Substitutions in a nanobody directed at a bacterial VOC domain-containing protein

The target, a bacterial VOC domain-containing protein, has the sequence: MRRTADALADVQGPPYNAPPGDRPLPTPTIPLEEPHMELGAFSVSLTVKDLEASRRFYETLGFMPFAGDQAQGWLILKNGAHVIGLFQGMFERNMLTFNPGWDQNAQPVGAFTDVRELQRRLKARGVPLVSEADESTTGPASFVVVDPDGNPILVDQHV

The starting nanobody, numbered sequentially along its chain, is: QVQLVESGGGLVQAGGSLKVSCAASGRTSSIQVTAWFRQAPGKEREFVSGISVLDMTQYADSVKGRFTISRDNTKNTVSLQMDSLKPEDTAVYYCAARNSVGFNFRGEEDYDYWGQGTQVTVSS

Folding the sequences together gives this model.
Amino acid sequence: MRRTADALADVQGPPYNAPPGDRPLPTPTIPLEEPHMELGAFSVSLTVKDLEASRRFYETLGFMPFAGDQAQGWLILKNGAHVIGLFQGMFERNMLTFNPGWDQNAQPVGAFTDVRELQRRLKARGVPLVSEADESTTGPASFVVVDPDGNPILVDQHV
Amino acid sequence: QVQLVESGGGLVQAGGSLKVSCAASGRTSSIQVTAWFRQAPGKEREFVSGISVLDMTQYADSVKGRFTISRDNTKNTVSLQMDSLKPEDTAVYYCAARNSVGFNFRGEEDYDYWGQGTQVTVSS
């Protein structure tokens, strides 16, 4: 019998569960100046070979169609707060997608960190971008970064 | 600002090939998707193909297998290679670009910049 809870605790970097009493907890330091990186709605965009077969598979996991156009080769599926996109023949690599200004139901939120501000913070931290939002504009824009392993991350603001 | 200039249109016989190109200038680093639309006389403008900075591509069903979109970042150009041309491909071909990626390239209202178009005529 596998112990799934133990594996999840290790992956998530959970609260420290070391034996009590041997070391004092570290004294809190002055908080970092940089604000929390608020990225907006989240989804995983998956490349698929057979959209119909993949749709049926994810429906068995409780996902349901939310947006898209299957006849045109793409669907967005939801299971509660979990959002995935299925894309047939459109790109070679899966990607992480964030939408500043949206909640997980693609509804506008009131206060959010603009994509251009997120971009500025990443540049200040020395993160190279594959493409950049135009900082002279407002409203919809996006940028793309790649993590150290080459996984693409799209930050795509629609509001 | 971004400016888009199409080139490469002309007259070609059915079954032939033609390559149209879209050269971008200005703040080209902000372009996330470039697409081709076309408009035949008396018809609505329709999506032909699009490509993103992540090399995502989309094609209208009517051109799949015959047209190939590609981009050259060093020259800020996006090209559409059109093979096996048919008379129904006759149209003005427009280059369009936008600042957001998204996953639906087909909506012409999502594009921020447009070229003036180049005529492609396919004779029978």
């Amino acid at each position: 019998m596998r112990r799934t809870a133990d594996a999840l605790a290790d992956v998530q970097g959970p609260p420290y569960n070391a034996p009590p009493g041997d070391r004092p907890l570290p004294t809190p330091t002055i908080p970092l100046e940089e604000p929390h990186m608020e990225l907006g709605a989240f989804s995983v965009s998956l490349t698929v070979k057979d959209l119909e077969a993949s749709r049926r598979f994810y429906e068995t996991l409780g996902f349901m169609p939310f947006a898209g156009d299957q006849a045109q080769g793409w669907l967005i599926l939801k299971n509660g707060a979990h959002v995935i996109g299925l894309f047939q023949g459109m790109f070679e690599r899966n990607m992480l997608t964030f939408n500043p200004g949206w909640d997980q139901n693609a509804q506008p939120v009131g206060a959010f960190t603009d994509v251009r501000e997120l971009q500025r913070r990443l540049k200040a931290r020395g993160v190279p971008l594959v493409s950049e939002a135009d900082e002279s504009t407002t409203g919809p824009a996006s940028f793309v970064v790649v993590d150290p392993d080459g996984n693409p991350i799209l930050v795509d603001q629609h509001v | 600002q971004v400016q888009l200039v199409e080139s490469g249109g002309g007259l070609v016989q059915a079954g032939g090939s033609l390559k149209v190109s879209c050269a971008a200038s200005g703040r080209t680093s902000s372009i996330q998707v470039t697409a081709w639309f076309r408009q035949a006389p008396g018809k609505e403008r329709e999506f032909v193909s699009g490509i993103s900075v992540l090399d995502m591509t989309q094609y209208a069903d009517s051109v799949k297998g015959r047209f190939t979109i590609s981009r050259d970042n060093t020259k800020n150009t996006v090209s559409l290679q059109m093979d096996s041309l048919k008379p129904e491909d006759t149209a003005v071909y427009y280059c369009a670009a936008r600042n957001s990626v998204g996953f639906n390239f087909r909506g012409e209202e999502d594009y921020d910049y447009w070229g003036q178009g180049t005529q492609v005529t396919v004779s029978s």

All structures described here, and all gains, losses and neutral outcomes, are computed rather than measured.

1. The first trial combines G102A and N104D in the nanobody's CDR3, and is predicted to stabilize the complex. A102 keeps the backbone hydrogen bond to target D156, while D104 only grazes target W74, against which asparagine packed. Elsewhere, binder S29 gains a backbone hydrogen bond with target E132, binder M56 and F103 gain packing on target M90 and L154 respectively, and binder R106 loses its hydrogen bond to target Q72. Alanine may restrain the loop usefully, but neither substitution can be credited alone. Both enter the working design, the best variant so far and the basis for the next trial.

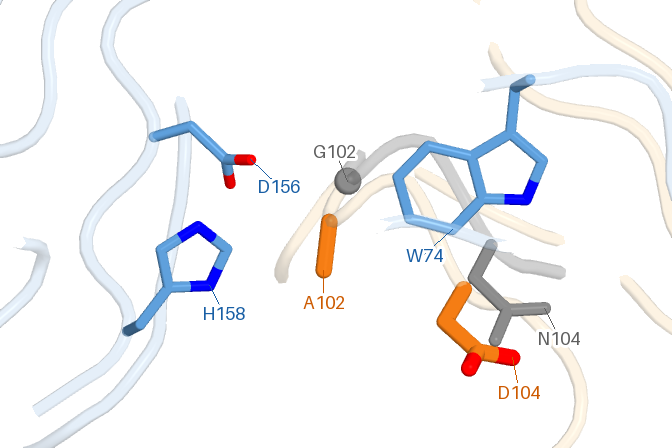
G102A and N104D beside target W74, D156 and H158, with old side chains in gray, new ones in orange and target residues in blue. The close-ups each come from a single predicted structure, whose polar contacts are dashed; a bond that most other predictions lack is treated as absent in the text.

2. N99S, also in CDR3, is predicted to destabilize the complex greatly and is discarded. N99 packs against target A141 and shares a backbone hydrogen bond with the strand residue S142, whereas the variant cannot be placed reliably. Serine has the same backbone groups, so the loss probably reflects the asparagine side chain's role in packing or in shaping the loop.

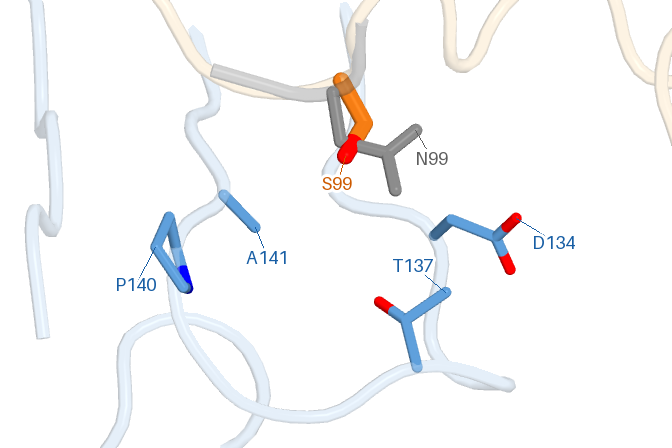
N99S laid onto the earlier design's pose, near target D134, T137, P140 and A141.

3. With R106E in CDR3, the predicted complex is destabilized. In the working design, R106 forms a salt bridge with target D69. Glutamate hydrogen-bonds to the target's helical Q72 but puts a negative charge beside D69. Binder F103 also gains a backbone hydrogen bond to target W74, and binder V53 loses its packing on target S131. Exchanging attraction for repulsion is the likely cost, and arginine stays.

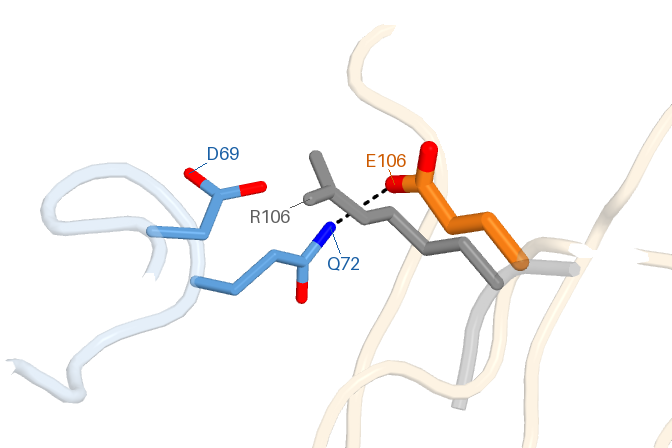
R106E with target D69 and Q72.

4. Pairing L54I in CDR2 with F103Q in CDR3 is predicted to destabilize the complex severely. L54 lies against target M95, V144 and L154, and F103 against W74, F87, M95 and L154, so both cover a largely hydrophobic surface. No dependable pose emerges for the variant. Polar glutamine seems a poor replacement for the ring, although isoleucine's different branching could also contribute. Neither is kept.

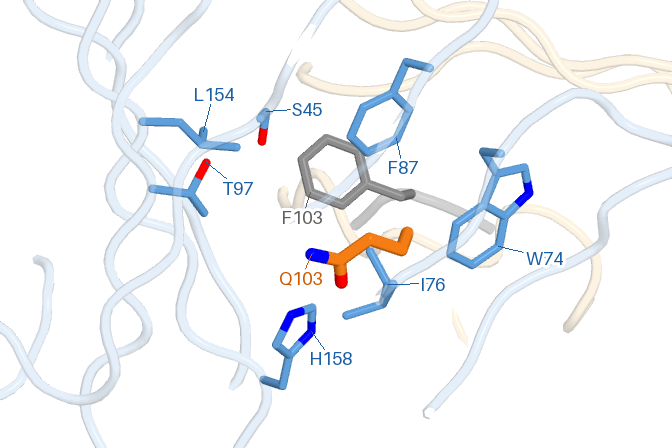
F103Q among target S45, W74, I76, F87, T97, L154 and H158.

5. For Q32L in CDR1, a large destabilization is predicted. Q32 hydrogen-bonds to target S131 and to the backbone of E132 and S142, and also packs on S142. Leucine is similar in size but has no polar group with which to link this loop and strand of the target. That may be why the variant's position is unresolved, and glutamine is retained.

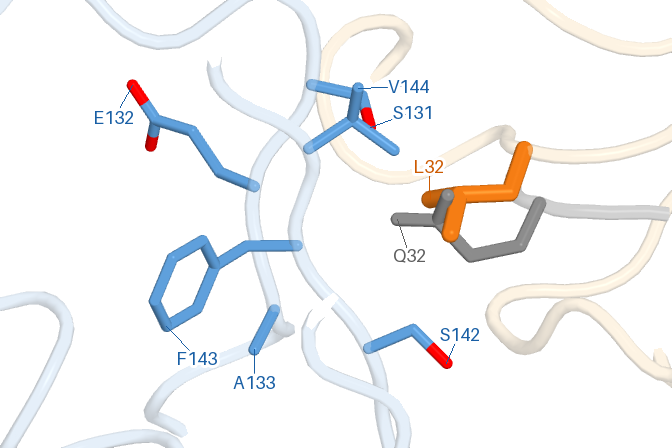
Q32L near target S131, E132, A133 and S142.

6. S30D, in the same loop, is predicted to destabilize the complex sharply and is dropped. S30 rests against target D134, with E132 nearby. The variant yields no trustworthy pose, but repulsion is a reasonable inference, since the substitution introduces a carboxylate next to an acidic target loop.

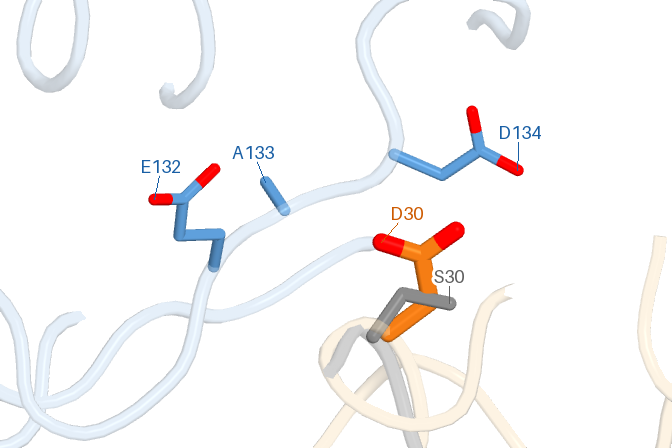
S30D beside target E132, A133 and D134.

7. The CDR3 substitution R106L is predicted to destabilize the complex. Leucine cannot reproduce arginine's salt bridge with target D69, and the variant's placement is uncertain. Because a neutral residue fares poorly here, as an acidic one does, the positive side chain itself appears useful. R106 remains.

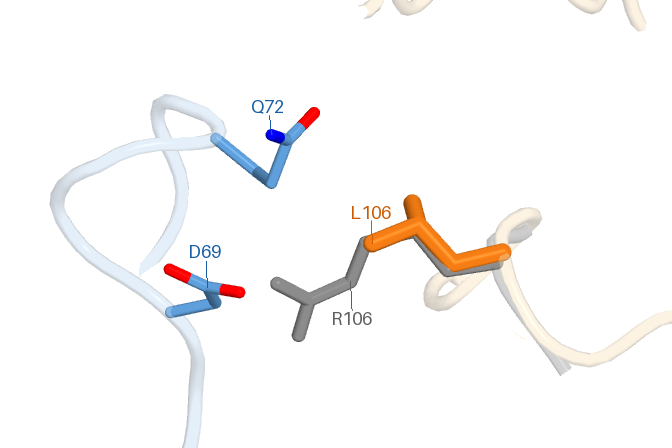
R106L with target D69 and Q72.

8. When N99T and D104I are made together in CDR3, strong destabilization is predicted, and both are set aside. Beforehand, N99 contacts target A141 and S142 while D104 scarcely reaches target W74; afterwards, no pose can be assigned with confidence. The result echoes N99S and suggests that a small hydroxyl side chain cannot stand in for asparagine, although an effect of I104 is not excluded.

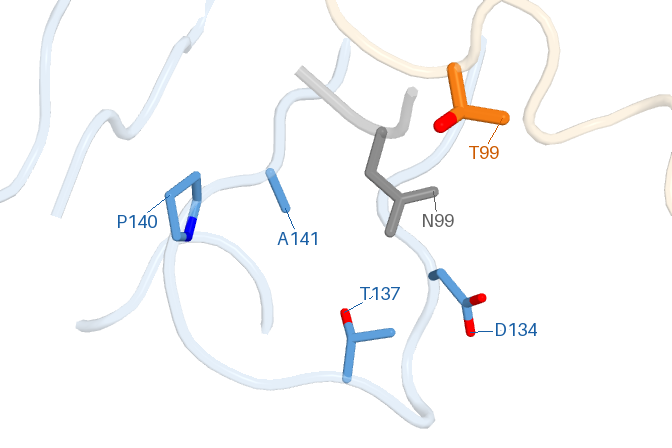
N99T near target D134, T137, P140 and A141.

9. M56D, in CDR2, is predicted to stabilize the complex. Methionine packs on target F87, M90 and F91. Aspartate keeps only F91 of these, but adds a hydrogen bond to the backbone of target E92, and the pose shifts. In CDR1, R27 gains a hydrogen bond to target S136, and S29 gains a further hydrogen bond and packing with target E132. Binder Q32 loses its bond to the E132 backbone and its packing on S142, and binder L54 leaves target M95. A short hydrogen-bond acceptor may suit the target's loop here, though the benefit could also come from the repositioning. D56 joins the working design.

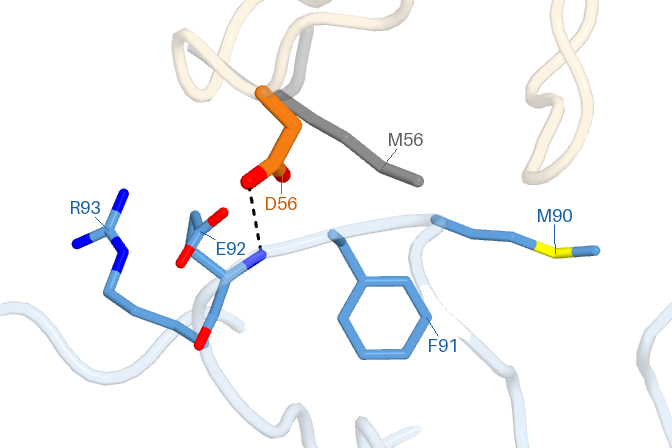
M56D with the old binder laid onto the new pose, beside target M90, F91, E92 and R93.

10. S30T in CDR1 leaves the predicted stability essentially unchanged. In the shifted pose, S30 packs on target D134 and hydrogen-bonds to the backbone of E132, while threonine keeps only the packing. That hydrogen bond thus appears dispensable, and the position tolerates a slightly larger uncharged residue. The working design keeps serine.

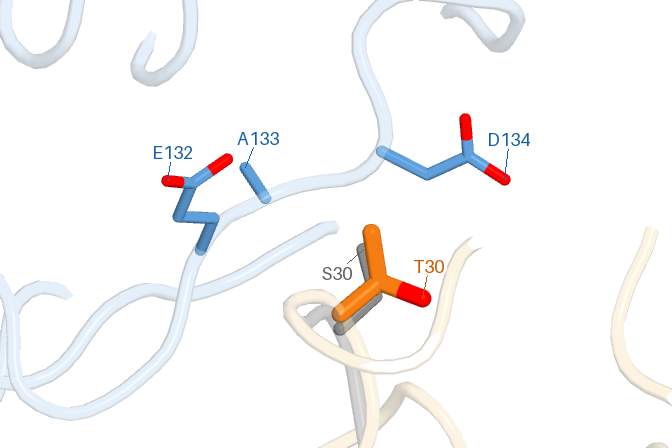
S30T beside target E132, A133 and D134.

11. The CDR3 substitution V101F is predicted to stabilize the complex greatly. Valine packs only on target L154, whereas phenylalanine spans M95, V144 and L154 and makes a backbone hydrogen bond to S142. The ring presumably fills hydrophobic space on the target's strands that valine leaves open. Binder Q32 regains its bond to the target E132 backbone as S30 loses its own, binder F103 gains target S45 and gives up M90, and binder D104 now packs on M90. F101 is carried forward.

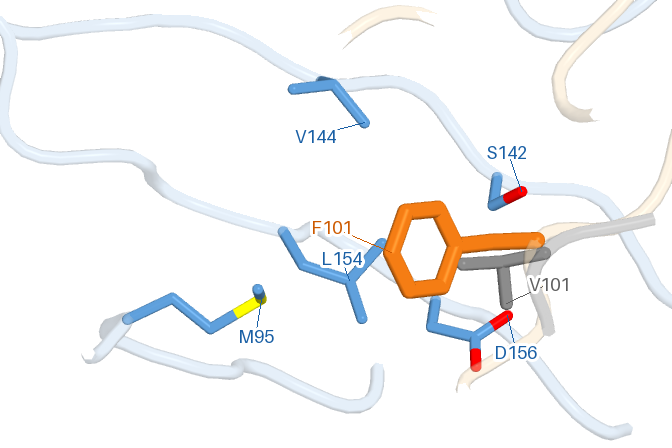
V101F against target M95, S142, V144, L154 and D156.

12. L54D in CDR2 brings a large predicted destabilization and is not adopted. L54 now packs against target M95, V144 and P152, and the aspartate variant has no reliable pose. Burying a carboxylate against these nonpolar strand residues would strip it of water without supplying a partner. Aspartate's benefit at nearby position 56, where it reaches a backbone donor, does not extend to this site.

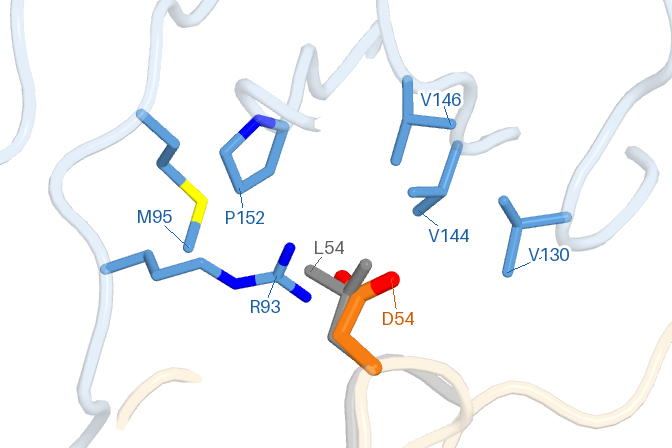
L54D laid onto the earlier design's pose, near target R93, M95, V130, V144, V146 and P152.

13. Together, F101Y and D104Y in CDR3 are predicted to have little effect on stability. Y101 preserves the backbone hydrogen bond to target S142 and the packing on V144 and L154, but loses M95. Position 104 exchanges target R3 for Q72 while staying on M90, which binder Q58 now also contacts. Tyrosine seems tolerated at both positions, although opposing effects could be cancelling. The working design is unchanged.

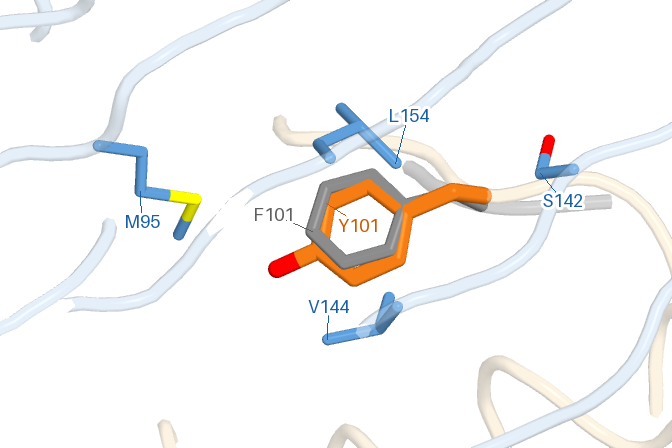
F101Y against target M95, S142, V144 and L154.

14. The CDR3 pair S100A and D104G is predicted to destabilize the complex. Position 100 makes only marginal contact with target S142 as either residue. D104 packs on target R3 and M90, whereas glycine merely brushes M90. Lost packing and a more flexible loop are plausible causes, but the serine hydroxyl may matter too. Neither substitution is retained.

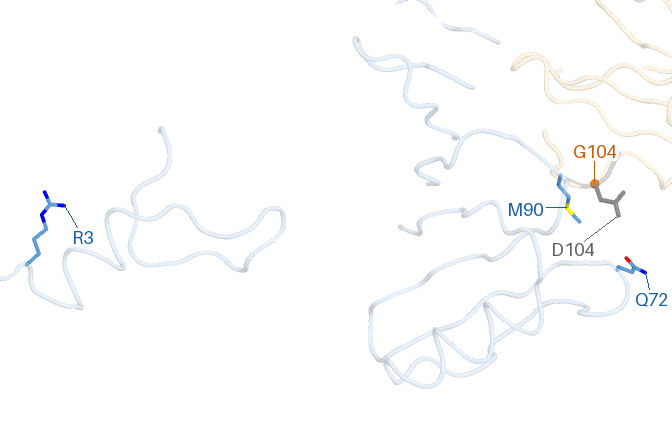
D104G near target R3, Q72 and M90.

15. With S29N in CDR1, the complex is predicted to be about as stable as before. Asparagine retains the backbone hydrogen bond and packing with target E132 but loses serine's additional hydrogen bond to that residue. Binder S30 meanwhile recovers its bond to the E132 backbone, perhaps in compensation. Either neutral polar residue seems adequate, and serine stays.

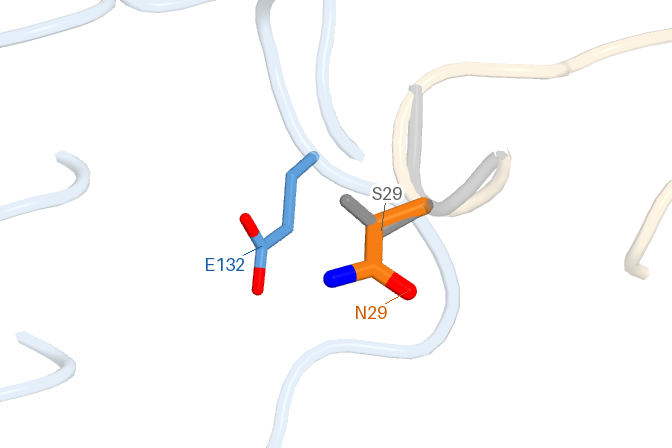
S29N beside target E132.

16. Combining S29D in CDR1 with F103W in CDR3 destabilizes the predicted complex. D29 keeps the backbone bond and packing with target E132, but replaces serine's other hydrogen bond with an approach between like charges. W103 still packs on target S45, F87, F91, M95 and L154, yet loses phenylalanine's backbone hydrogen bond with R3 and its packing on T4 and A5. Binder S30 gains a bond to the target E132 backbone as Q32 loses one, and binder D104 leaves target M90. Repulsion, the bulkier ring or both could be responsible, and the pair is discarded.

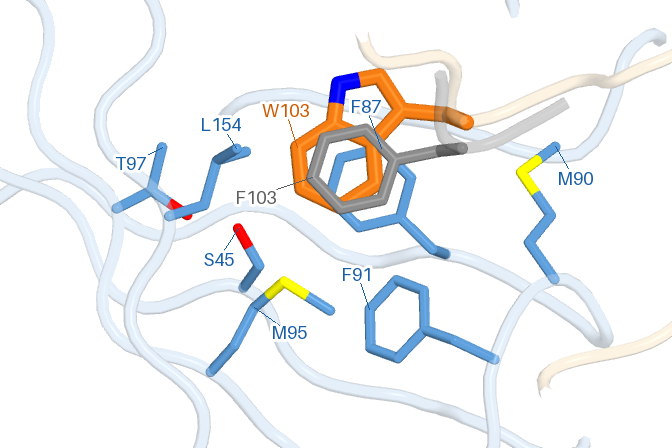
F103W among target S45, F87, M90, F91, M95, T97 and L154.

17. R27H and S30K, both in CDR1, are jointly predicted to destabilize the complex. R27 forms a salt bridge with target D134 and a hydrogen bond to S136, whereas histidine makes no persistent target contact. K30 keeps serine's packing on D134 and adds a salt bridge to it, while binder D104 loses target M90. Moving the charge pair to position 30 apparently does not make up for losing arginine, although the substitutions are not tested separately. Neither is kept.

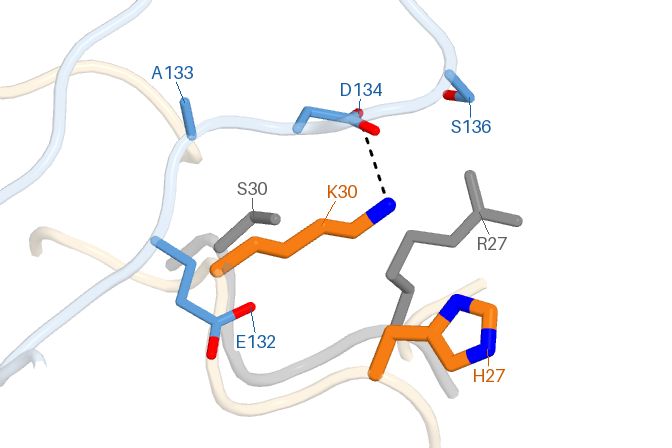
S30K and R27H beside target E132, A133, D134 and S136.

The best design overall is the working design from trial 11, carrying M56D, V101F, G102A and N104D. It is predicted to form a far more stable complex than the starting nanobody, with a confidently modelled interface. Its sequence is: QVQLVESGGGLVQAGGSLKVSCAASGRTSSIQVTAWFRQAPGKEREFVSGISVLDDTQYADSVKGRFTISRDNTKNTVSLQMDSLKPEDTAVYYCAARNSFAFDFRGEEDYDYWGQGTQVTVSS

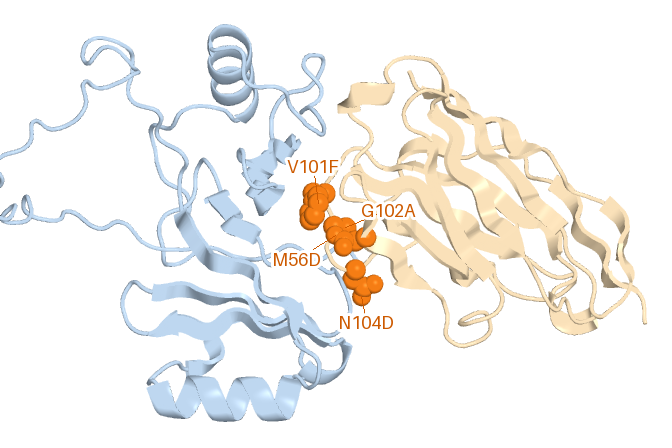
The whole final complex, with the target in pale blue, the binder in pale orange and side chains that differ from the start as orange spheres.

The predictions favor a binder that covers the target's hydrophobic strands around F87, M95, V144 and L154 with binder L54, F101 and F103. An aromatic ring at 101 gives the largest gain, while pairs that replace F103 with glutamine or tryptophan fare worse. Around this core, they favor Q32 for hydrogen bonds to target S131, E132 and S142, D56 for the target E92 backbone, and R27 for target D134 and S136. Binder positions 29 and 30 suit small, uncharged polar residues, and 104 appears to benefit from a side chain that reaches target M90. N99 and R106 are best retained on the evidence of earlier poses, although neither is among the final contacts. The predictions argue against burying a charge at binder position 54, removing the polar group at 32, and placing acidic side chains next to target D69, E132 or D134.